# Editing a minibinder against flagellar FliJ

The target is the flagellar protein FliJ from Vibrionaceae.

Target sequence: MADSAMDLLLERAKSDEQNAQLALVAAQQELEGYRRQLEQIEQYRFDYCKQMTARGQQGLSASNYGHLNRFIVQLDETLAKQRQAATSFEQKVEDCRIYWHDCREKYRALEWLCEKRKNEEKKRAEKIEQKQMDEFATLSYFRQLQKKSNLA

Starting minibinder: MSSNLKPWTKEEMEAFAKALMELPEPAAEKGKKLFIESFPEQAKLFAELFDKIKALHEAEKAASKS

This is the structural model for those sequences.
Amino acid sequence: MADSAMDLLLERAKSDEQNAQLALVAAQQELEGYRRQLEQIEQYRFDYCKQMTARGQQGLSASNYGHLNRFIVQLDETLAKQRQAATSFEQKVEDCRIYWHDCREKYRALEWLCEKRKNEEKKRAEKIEQKQMDEFATLSYFRQLQKKSNLA
Amino acid sequence: MSSNLKPWTKEEMEAFAKALMELPEPAAEKGKKLFIESFPEQAKLFAELFDKIKALHEAEKAASKS
């Protein structure tokens, strides 16, 4: 049908692919930020436990050691829940990746179809132009033949 | 059954903050940050208690040196 309708579909497919890519990047950034936060908490926990152990060897009251250790127990329970929640972020990234891939495939298919139609139109236009040039050359040839016979 | 959903009482927060003062300052500060990040609903109260207890600890430390 009209080239303007095909061009509109191609523009929409390109926009959809770009929006899907932006969504994928945003989901990736959320996962990376979540993982970085978990790594920071795990590093702080490691350092904290090292200091708690060292201080306990120097003589820490049972009450103070209990309070420090109780916090670690509750922190570990929180970290386990946060690690489980990471799979939700990972699934979102995978869902965005699949969707972006599908949008990209649709865009590439439409781009190929648009290019194919342009090439077919170009070939048809070239046939028409060649036919017109052949007609012009035929007329010019007969005029030259007519001029030569008059001279002779 | 886990009790990690139970909010910390003020007394528990104060006892923890006091216990943190037994650690070197970098470790105590990491403990503060860990609490704030792990229990956001109580982060403001704990930060206020920690700062107050830290100031009292520093004052006691300075007085004992003189």
């Amino acid at each position: 049908m009209a080239d303007s309708a095909m061009d509109l579909l191609l523009e929409r497919a390109k926009s959809d692919e770009q929006n899907a890519q932006l969504a994928l990047v945003a989901a990736q950034q959320e996962l990376e930020g979540y993982r970085r936060q978990l790594e920071q908490i795990e590093q702080y926990r490691f350092d904290y436990c090292k200091q708690m152990t060292a201080r306990g060897q120097q003589g820490l009251s049972a009450s103070n050691y209990g309070h420090l250790n109780r916090f670690i127990v509750q922190l570990d329970e929180t970290l386990a829940k946060q690690r489980q929640a990471a799979t939700s972020f990972e699934q979102k990234v995978e869902d965005c990746r699949i969707y972006w891939h599908d949008c990209r495939e649709k865009y590439r298919a439409l781009e190929w179809l648009c290019e194919k139609r342009k090439n077919e139109e170009k070939k048809r236009a070239e046939k028409i132009e060649q036919k017109q040039m052949d007609e012009f050359a035929t007329l010019s040839y007969f005029r030259q033949l007519q001029k030569k016979s008059n001279l002779a | 059954m886990s009790s990690n959903l139970k909010p910390w009482t003020k007394e528990e927060m104060e006892a923890f903050a006091k216990a943190l003062m037994e650690l070197p300052e970098p470790a105590a500060e990491k403990g503060k940050k860990l609490f704030i990040e792990s229990f956001p609903e109580q982060a403001k109260l704990f930060a206020e208690l920690f700062d107050k207890i830290k100031a009292l600890h520093e004052a006691e430390k300075a007085a004992s040196k003189s």

All structures and binding outcomes here are in silico predictions from a model of the interface, not measurements.

## Arginine in place of Ala27

Ala27, in the binder's second helix, rested against the target's Gln51. The mutant with arginine there was predicted to destabilize the complex severely, and the starting design stayed the best. No reliable binding arrangement emerged. Alanine lets a helix lie close to its partner, so a long, charged side chain may have had too little room.

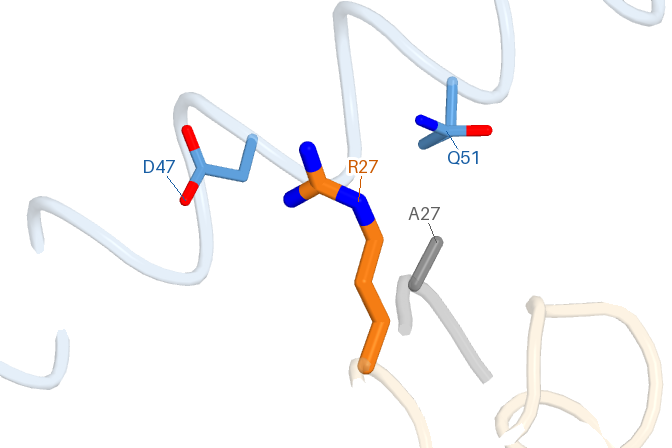
Arginine in place of Ala27 near the target's Asp47 and Gln51, with the old side chain gray, the new one orange and target residues blue. These views use one predicted model apiece and draw its polar contacts as dashes; the discussion ignores those that don't recur across predictions.

## Tyrosine in place of Phe16

In the binder's first helix, Phe16 lay against the target's Leu68 and Phe71. Tyrosine in its place was predicted to be strongly deleterious, and the mutant could not be placed on the target with confidence. Tyrosine adds only a hydroxyl, but burying that group among nonpolar neighbors without a hydrogen-bond partner is costly, which may explain the loss.

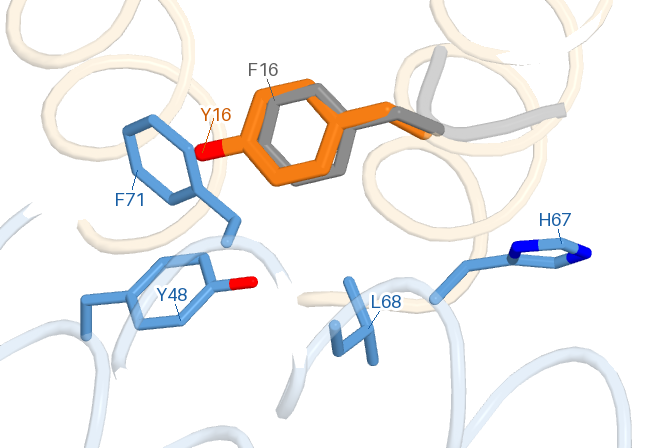
Tyrosine in place of Phe16, laid onto the earlier design's pose, with the target's Tyr48, His67, Leu68 and Phe71.

## Glutamine in place of Leu23

Leu23, in the loop between the binder's first two helices, touched the target's Tyr48, Arg55 and Leu68. The glutamine mutant underperformed the starting design in silico by a wide margin, and its position on the target was uncertain. Glutamine is similar in size but ends in a polar amide, so the site probably depended on leucine's nonpolar surface and shape.

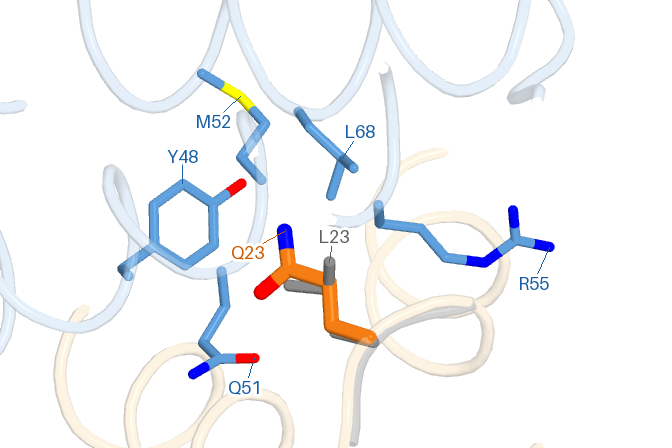
Glutamine in place of Leu23, overlaid on the earlier design's pose, with the target's Tyr48, Gln51, Met52, Arg55 and Leu68.

## Aspartate in place of Glu22

Glu22, in the binder's first helix, formed a salt bridge and a backbone hydrogen bond with the target's Arg55, and also touched Leu60. Shortening it to aspartate was predicted to be deleterious. The modelled complex was too uncertain for its contacts to be read. Aspartate keeps the negative charge but is one carbon shorter, and may not have reached Arg55 as well.

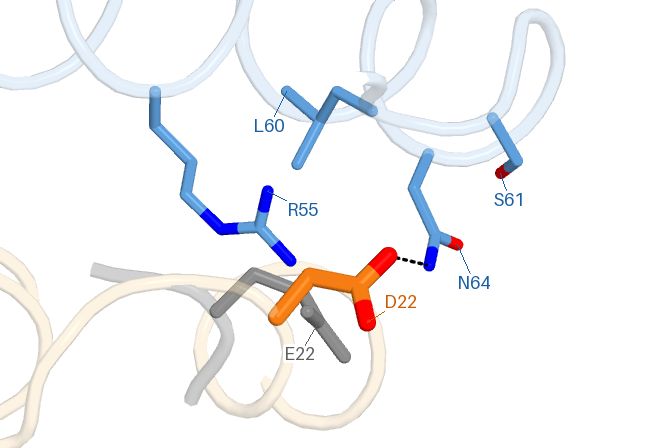
Aspartate in place of Glu22, beside the target's Arg55, Leu60, Ser61 and Asn64.

## Aspartate in place of Lys30

From the binder's second helix, Lys30 lay along the target's Tyr44 and made a salt bridge with Asp47. With aspartate there, the complex was predicted to be greatly destabilized, and no dependable pose was found. The edit likely turned attraction to Asp47 into repulsion, while also removing the carbon chain that had covered the tyrosine ring.

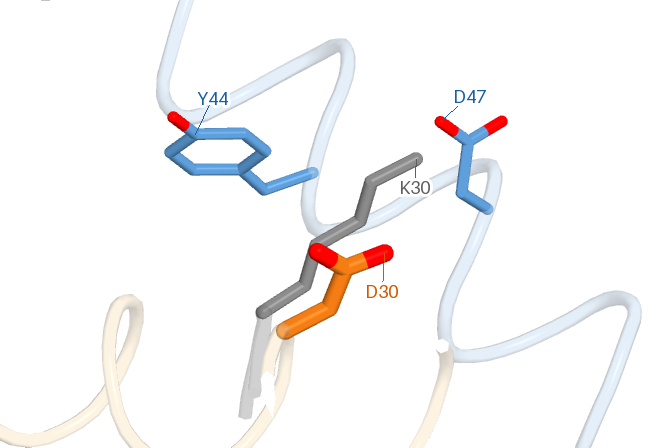
Aspartate in place of Lys30, with the target's Tyr44 and Asp47.

## Valine in place of Ser38

Ser38, in the binder's second helix, only grazed the target's Leu75 and Thr78. Valine in its place was predicted to be beneficial, so this mutant became the best design so far and the basis for the next edits. Val38 packed against the target's Phe71. Exchanging a small polar group for a branched nonpolar one probably extended the hydrophobic contact where the fit had been loose.

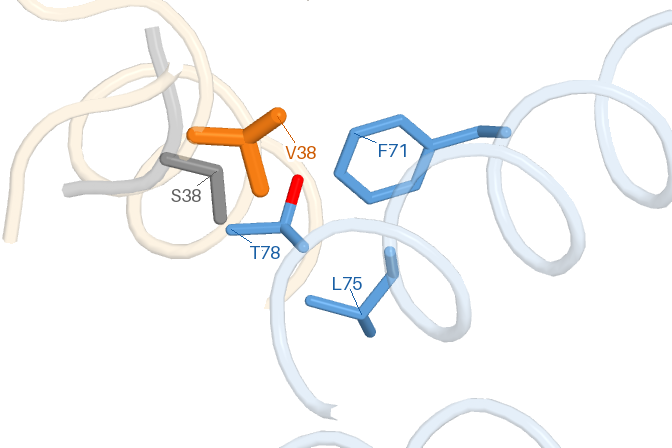
Valine in place of Ser38, near the target's Phe71, Leu75 and Thr78.

## Tryptophan in place of Leu34

Leu34, also in the binder's second helix, nestled among the target's Ile41, Tyr44, Tyr48, Phe71 and Leu75. The tryptophan mutant fell far below the best design so far in silico, with no trustworthy placement on the target. Leucine appeared to fill this pocket already, and a rigid double ring was probably too large for it, however hydrophobic.

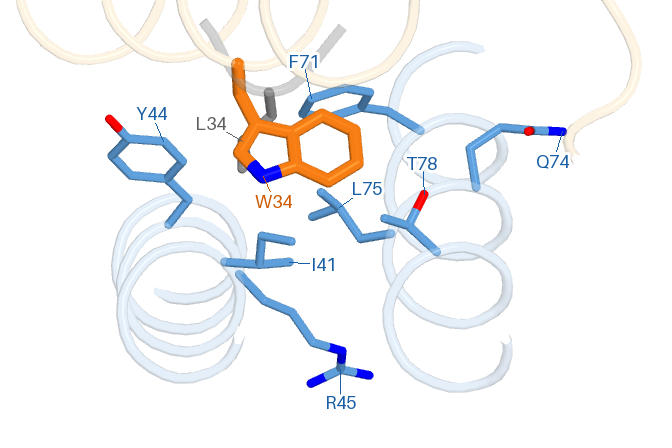
Tryptophan in place of Leu34, among the target's Ile41, Tyr44, Arg45, Phe71, Gln74, Leu75 and Thr78.

## Valine in place of Phe35

The binder's Phe35, in the second helix, leaned on the target's Phe71. Valine at this position was predicted to be highly deleterious. Val35 still touched Phe71, and contacts appeared elsewhere: the binder's Glu22 met the target's Asn64, Val38 met Ile41, and Phe39 met Phe71. These contacts do not explain the drop. The aromatic ring may have supplied a closer fit, or support within the binder, that valine could not.

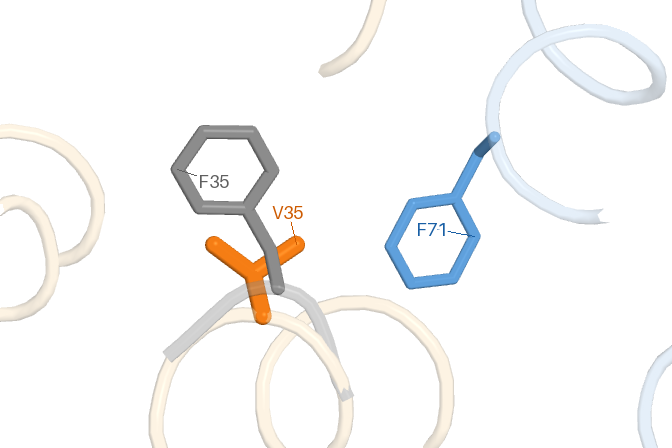
Valine in place of Phe35, next to the target's Phe71.

## Valine in place of Leu5

Leu5, in a loop near the binder's N-terminus, brushed the target's Gln74, Glu77, Thr78 and Lys81. The change to valine was predicted to be neutral and was not carried forward. Val5 remained in faint contact with Gln74 and Thr78. A residue so lightly engaged probably had little to lose from being shortened.

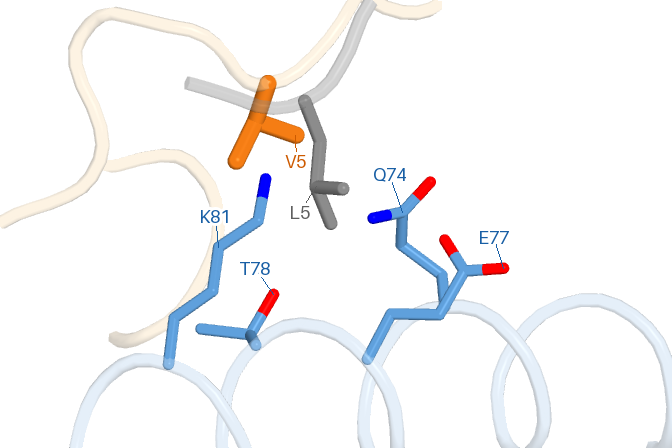
Valine in place of Leu5, with the target's Gln74, Glu77, Thr78 and Lys81.

## Glutamine in place of Gly31

Gly31, within the binder's second helix, made only marginal contact with the target's Tyr48 and Phe71. The glutamine mutant was predicted to destabilize the complex badly, and its binding mode was left unresolved. Light contact does not always mean spare room. Glycine's lack of a side chain may have been what let this helix sit so near the target's aromatic rings.

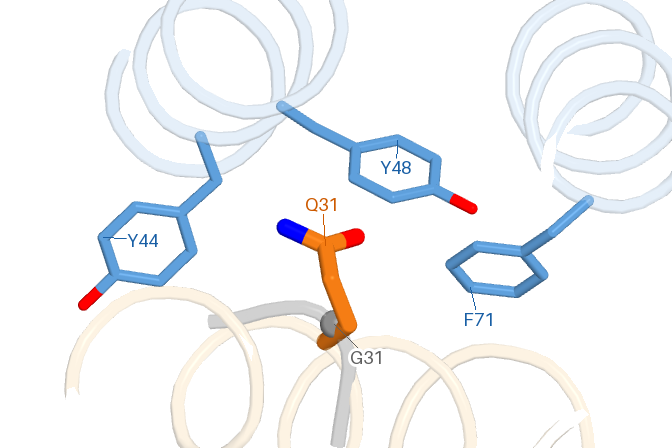
Glutamine in place of Gly31, near the target's Tyr44, Tyr48 and Phe71.

## Arginine in place of Glu22

This edit reversed the charge of the binder's Glu22, which paired with the target's Arg55 and touched Leu60. The mutant underperformed the best design so far in silico. Arg22 kept the backbone hydrogen bond to Arg55 and the contact with Leu60, but the salt bridge was gone. Together with the aspartate result, this suggested that the position needed both negative charge and enough reach.

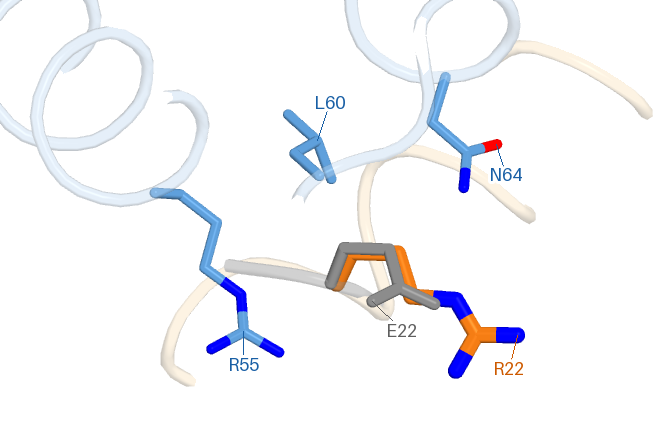
Arginine in place of Glu22, beside the target's Arg55, Leu60 and Asn64.

## Arginine in place of Phe35

Here arginine replaced the binder's Phe35, the ring lying against the target's Phe71. A steep loss of stability was predicted for the complex, and the mutant had no credible docked position. A flexible, charged side chain is a poor partner for a nonpolar patch, and like valine it probably could not reproduce the phenyl ring's fit.

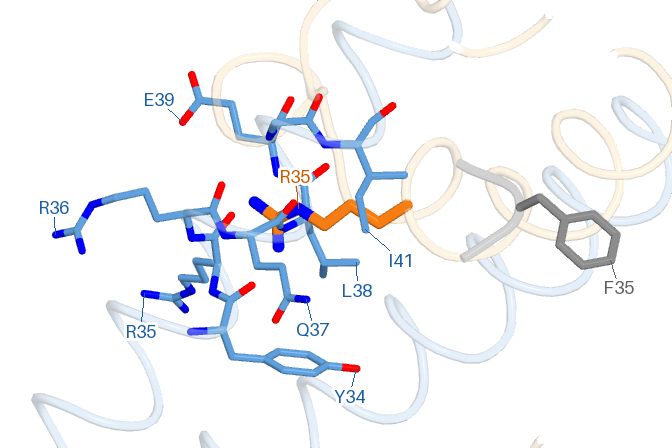
Arginine in place of Phe35, laid onto the earlier design's pose, with the target's residues from Tyr34 through Ile41.

## Tyrosine in place of Leu23

The binder's loop residue Leu23, in contact with the target's Tyr48, Arg55 and Leu68, was changed to tyrosine. This edit was predicted to be severely deleterious, and the model settled on no convincing complex. Since both polar glutamine and bulky tyrosine fared poorly, the site seemed to call for a nonpolar side chain of about leucine's size.

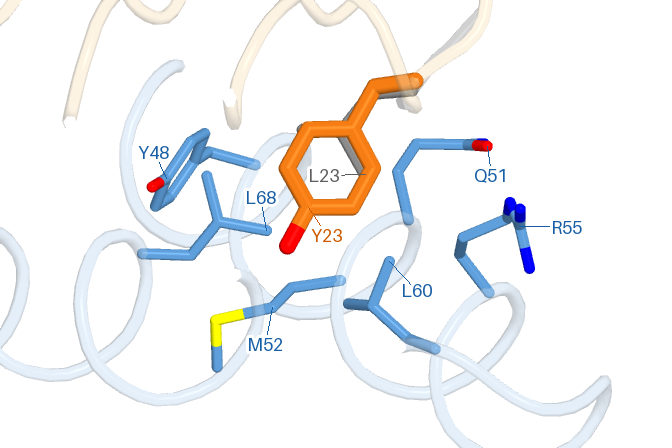
Tyrosine in place of Leu23, overlaid on the earlier design's pose, with the target's Tyr48, Gln51, Met52, Arg55, Leu60 and Leu68.

## Leucine in place of Ala19

Ala19, in the binder's first helix, sat against the target's Asn64 and Leu68. In silico, the leucine mutant greatly underperformed the best design so far, and how it would bind was unclear. The alanine methyl group probably filled the available space, so a larger side chain would have pushed the helices apart.

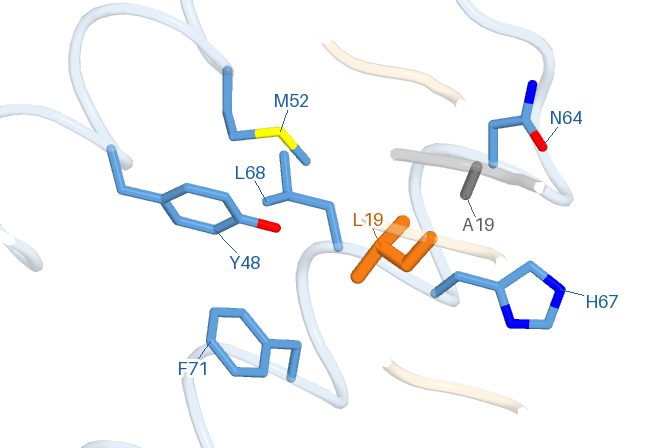
Leucine in place of Ala19, among the target's Tyr48, Met52, Asn64, His67, Leu68 and Phe71.

## Histidine in place of Pro24

Pro24, in the loop leading to the binder's second helix, lightly touched the target's Gln51. Histidine there was predicted to destabilize the complex heavily, leaving no reliable pose. So slight a contact hardly accounts for the result. Proline restricts the backbone, and it may have held the loop in a shape that positioned the neighboring Leu23.

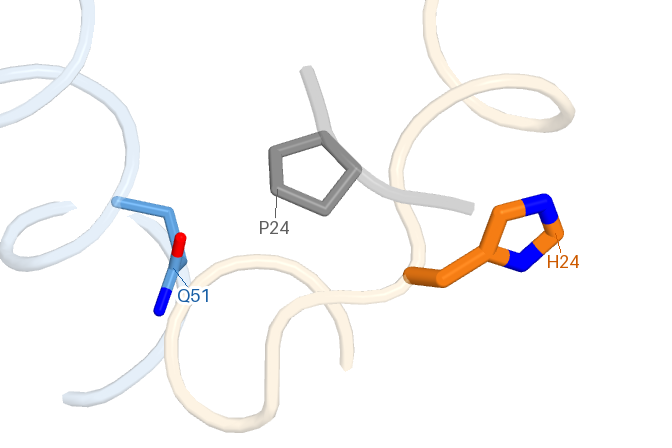
Histidine in place of Pro24, laid onto the earlier design's pose, near the target's Gln51.

## Alanine in place of Glu22

This mutant trimmed the binder's Glu22, partner of the target's Arg55 and Leu60, to alanine. The prediction was that the edit would be deleterious. The backbone hydrogen bond to Arg55 survived, while the salt bridge and the Leu60 contact disappeared. All three replacements at this position were thus consistent with glutamate contributing through a charge held at the proper distance from Arg55.

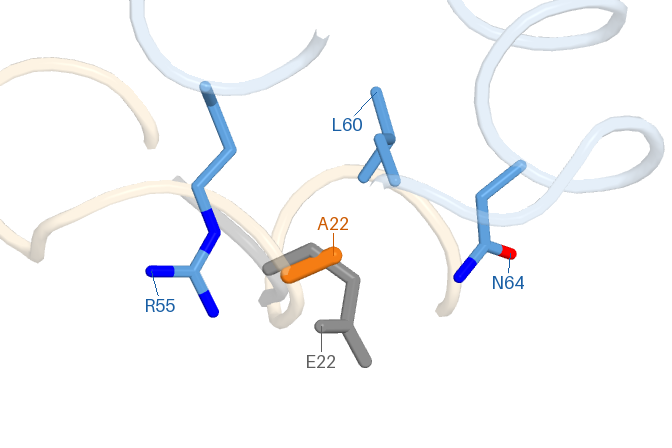
Alanine in place of Glu22, with the target's Arg55, Leu60 and Asn64.

## Phenylalanine in place of Glu37

The binder's Glu37, in the second helix, made a hydrogen bond to the target's Gln37. Phenylalanine in its place was predicted to stabilize the complex greatly, and this mutant, which retained Val38, became the best design so far.

Phe37 packed against the target's Ile41, Leu75, Thr78, Leu79 and Gln82. The hydrogen bond was lost, as was a contact between the binder's Met1 and the target's Gln82. The ring probably covered a largely nonpolar patch that glutamate had left unused, and burying that surface appeared to outweigh both losses.

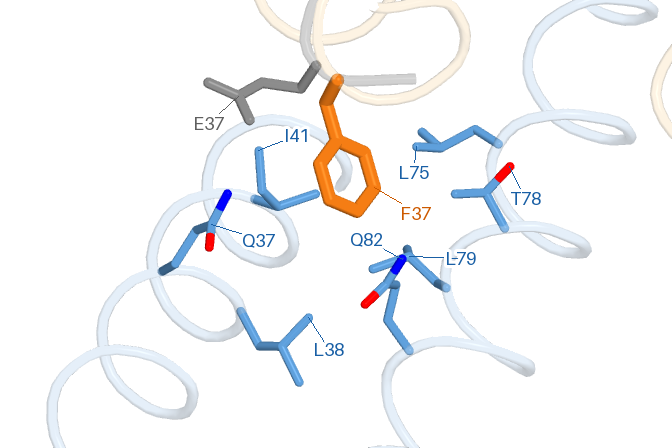
Phenylalanine in place of Glu37, among the target's Gln37, Leu38, Ile41, Leu75, Thr78, Leu79 and Gln82.

## Tyrosine in place of Phe35

The binder's Phe35, still against the target's Phe71, was replaced by tyrosine. The mutant trailed far behind the best design so far in silico and could not be positioned with confidence. Keeping an aromatic ring was evidently not enough. Taken with valine and arginine, this suggested a snug, nonpolar space that suited phenylalanine but could not accommodate an added hydroxyl.

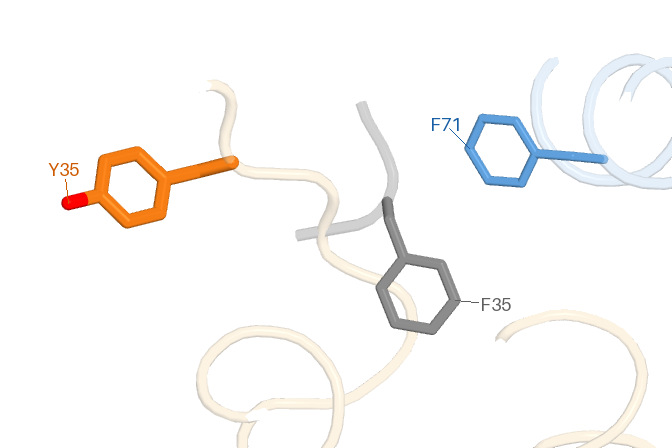
Tyrosine in place of Phe35, overlaid on the earlier design's pose, beside the target's Phe71.

## The final design

The best design overall carried two edits, phenylalanine in place of Glu37 and valine in place of Ser38. It far outperformed the starting design in silico, and its interface was predicted with confidence.

Final sequence: MSSNLKPWTKEEMEAFAKALMELPEPAAEKGKKLFIFVFPEQAKLFAELFDKIKALHEAEKAASKS

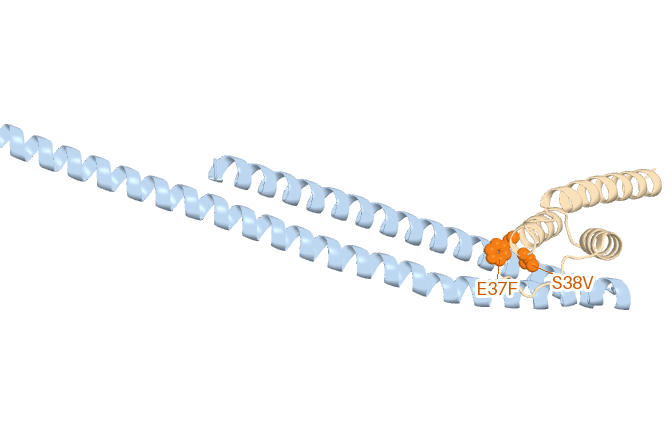
The whole final complex, with the target pale blue, the binder pale orange and the side chains that differ from the start as orange spheres.

## What this target wants from a binder

The predictions favored close nonpolar packing on the target's helical surface around Ile41, Tyr44, Tyr48, Leu68, Phe71 and Leu75. On the binder, this meant phenylalanine at 16 and 35 and leucine at 23 and 34. The predicted gains came from extending that packing, with an aromatic ring at 37 reaching toward the target's Leu79 and a small, branched hydrophobic residue at 38 against Phe71 and Leu75.

Around this core, the predictions favored long side chains of complementary charge: the binder's Glu22 for the target's Arg55, and Lys30 for Asp47. They also favored keeping the binder's Ala19, Ala27 and Gly31 small and retaining Pro24 in the loop, while position 5 tolerated a smaller nonpolar residue.

The edits to avoid, by these predictions, were those that added bulk at tight sites, put polar groups in the core, shrank Phe35, or shortened, removed or reversed a paired charge. New hydrophobic surface was predicted to help where it replaced a polar residue facing an underused nonpolar patch.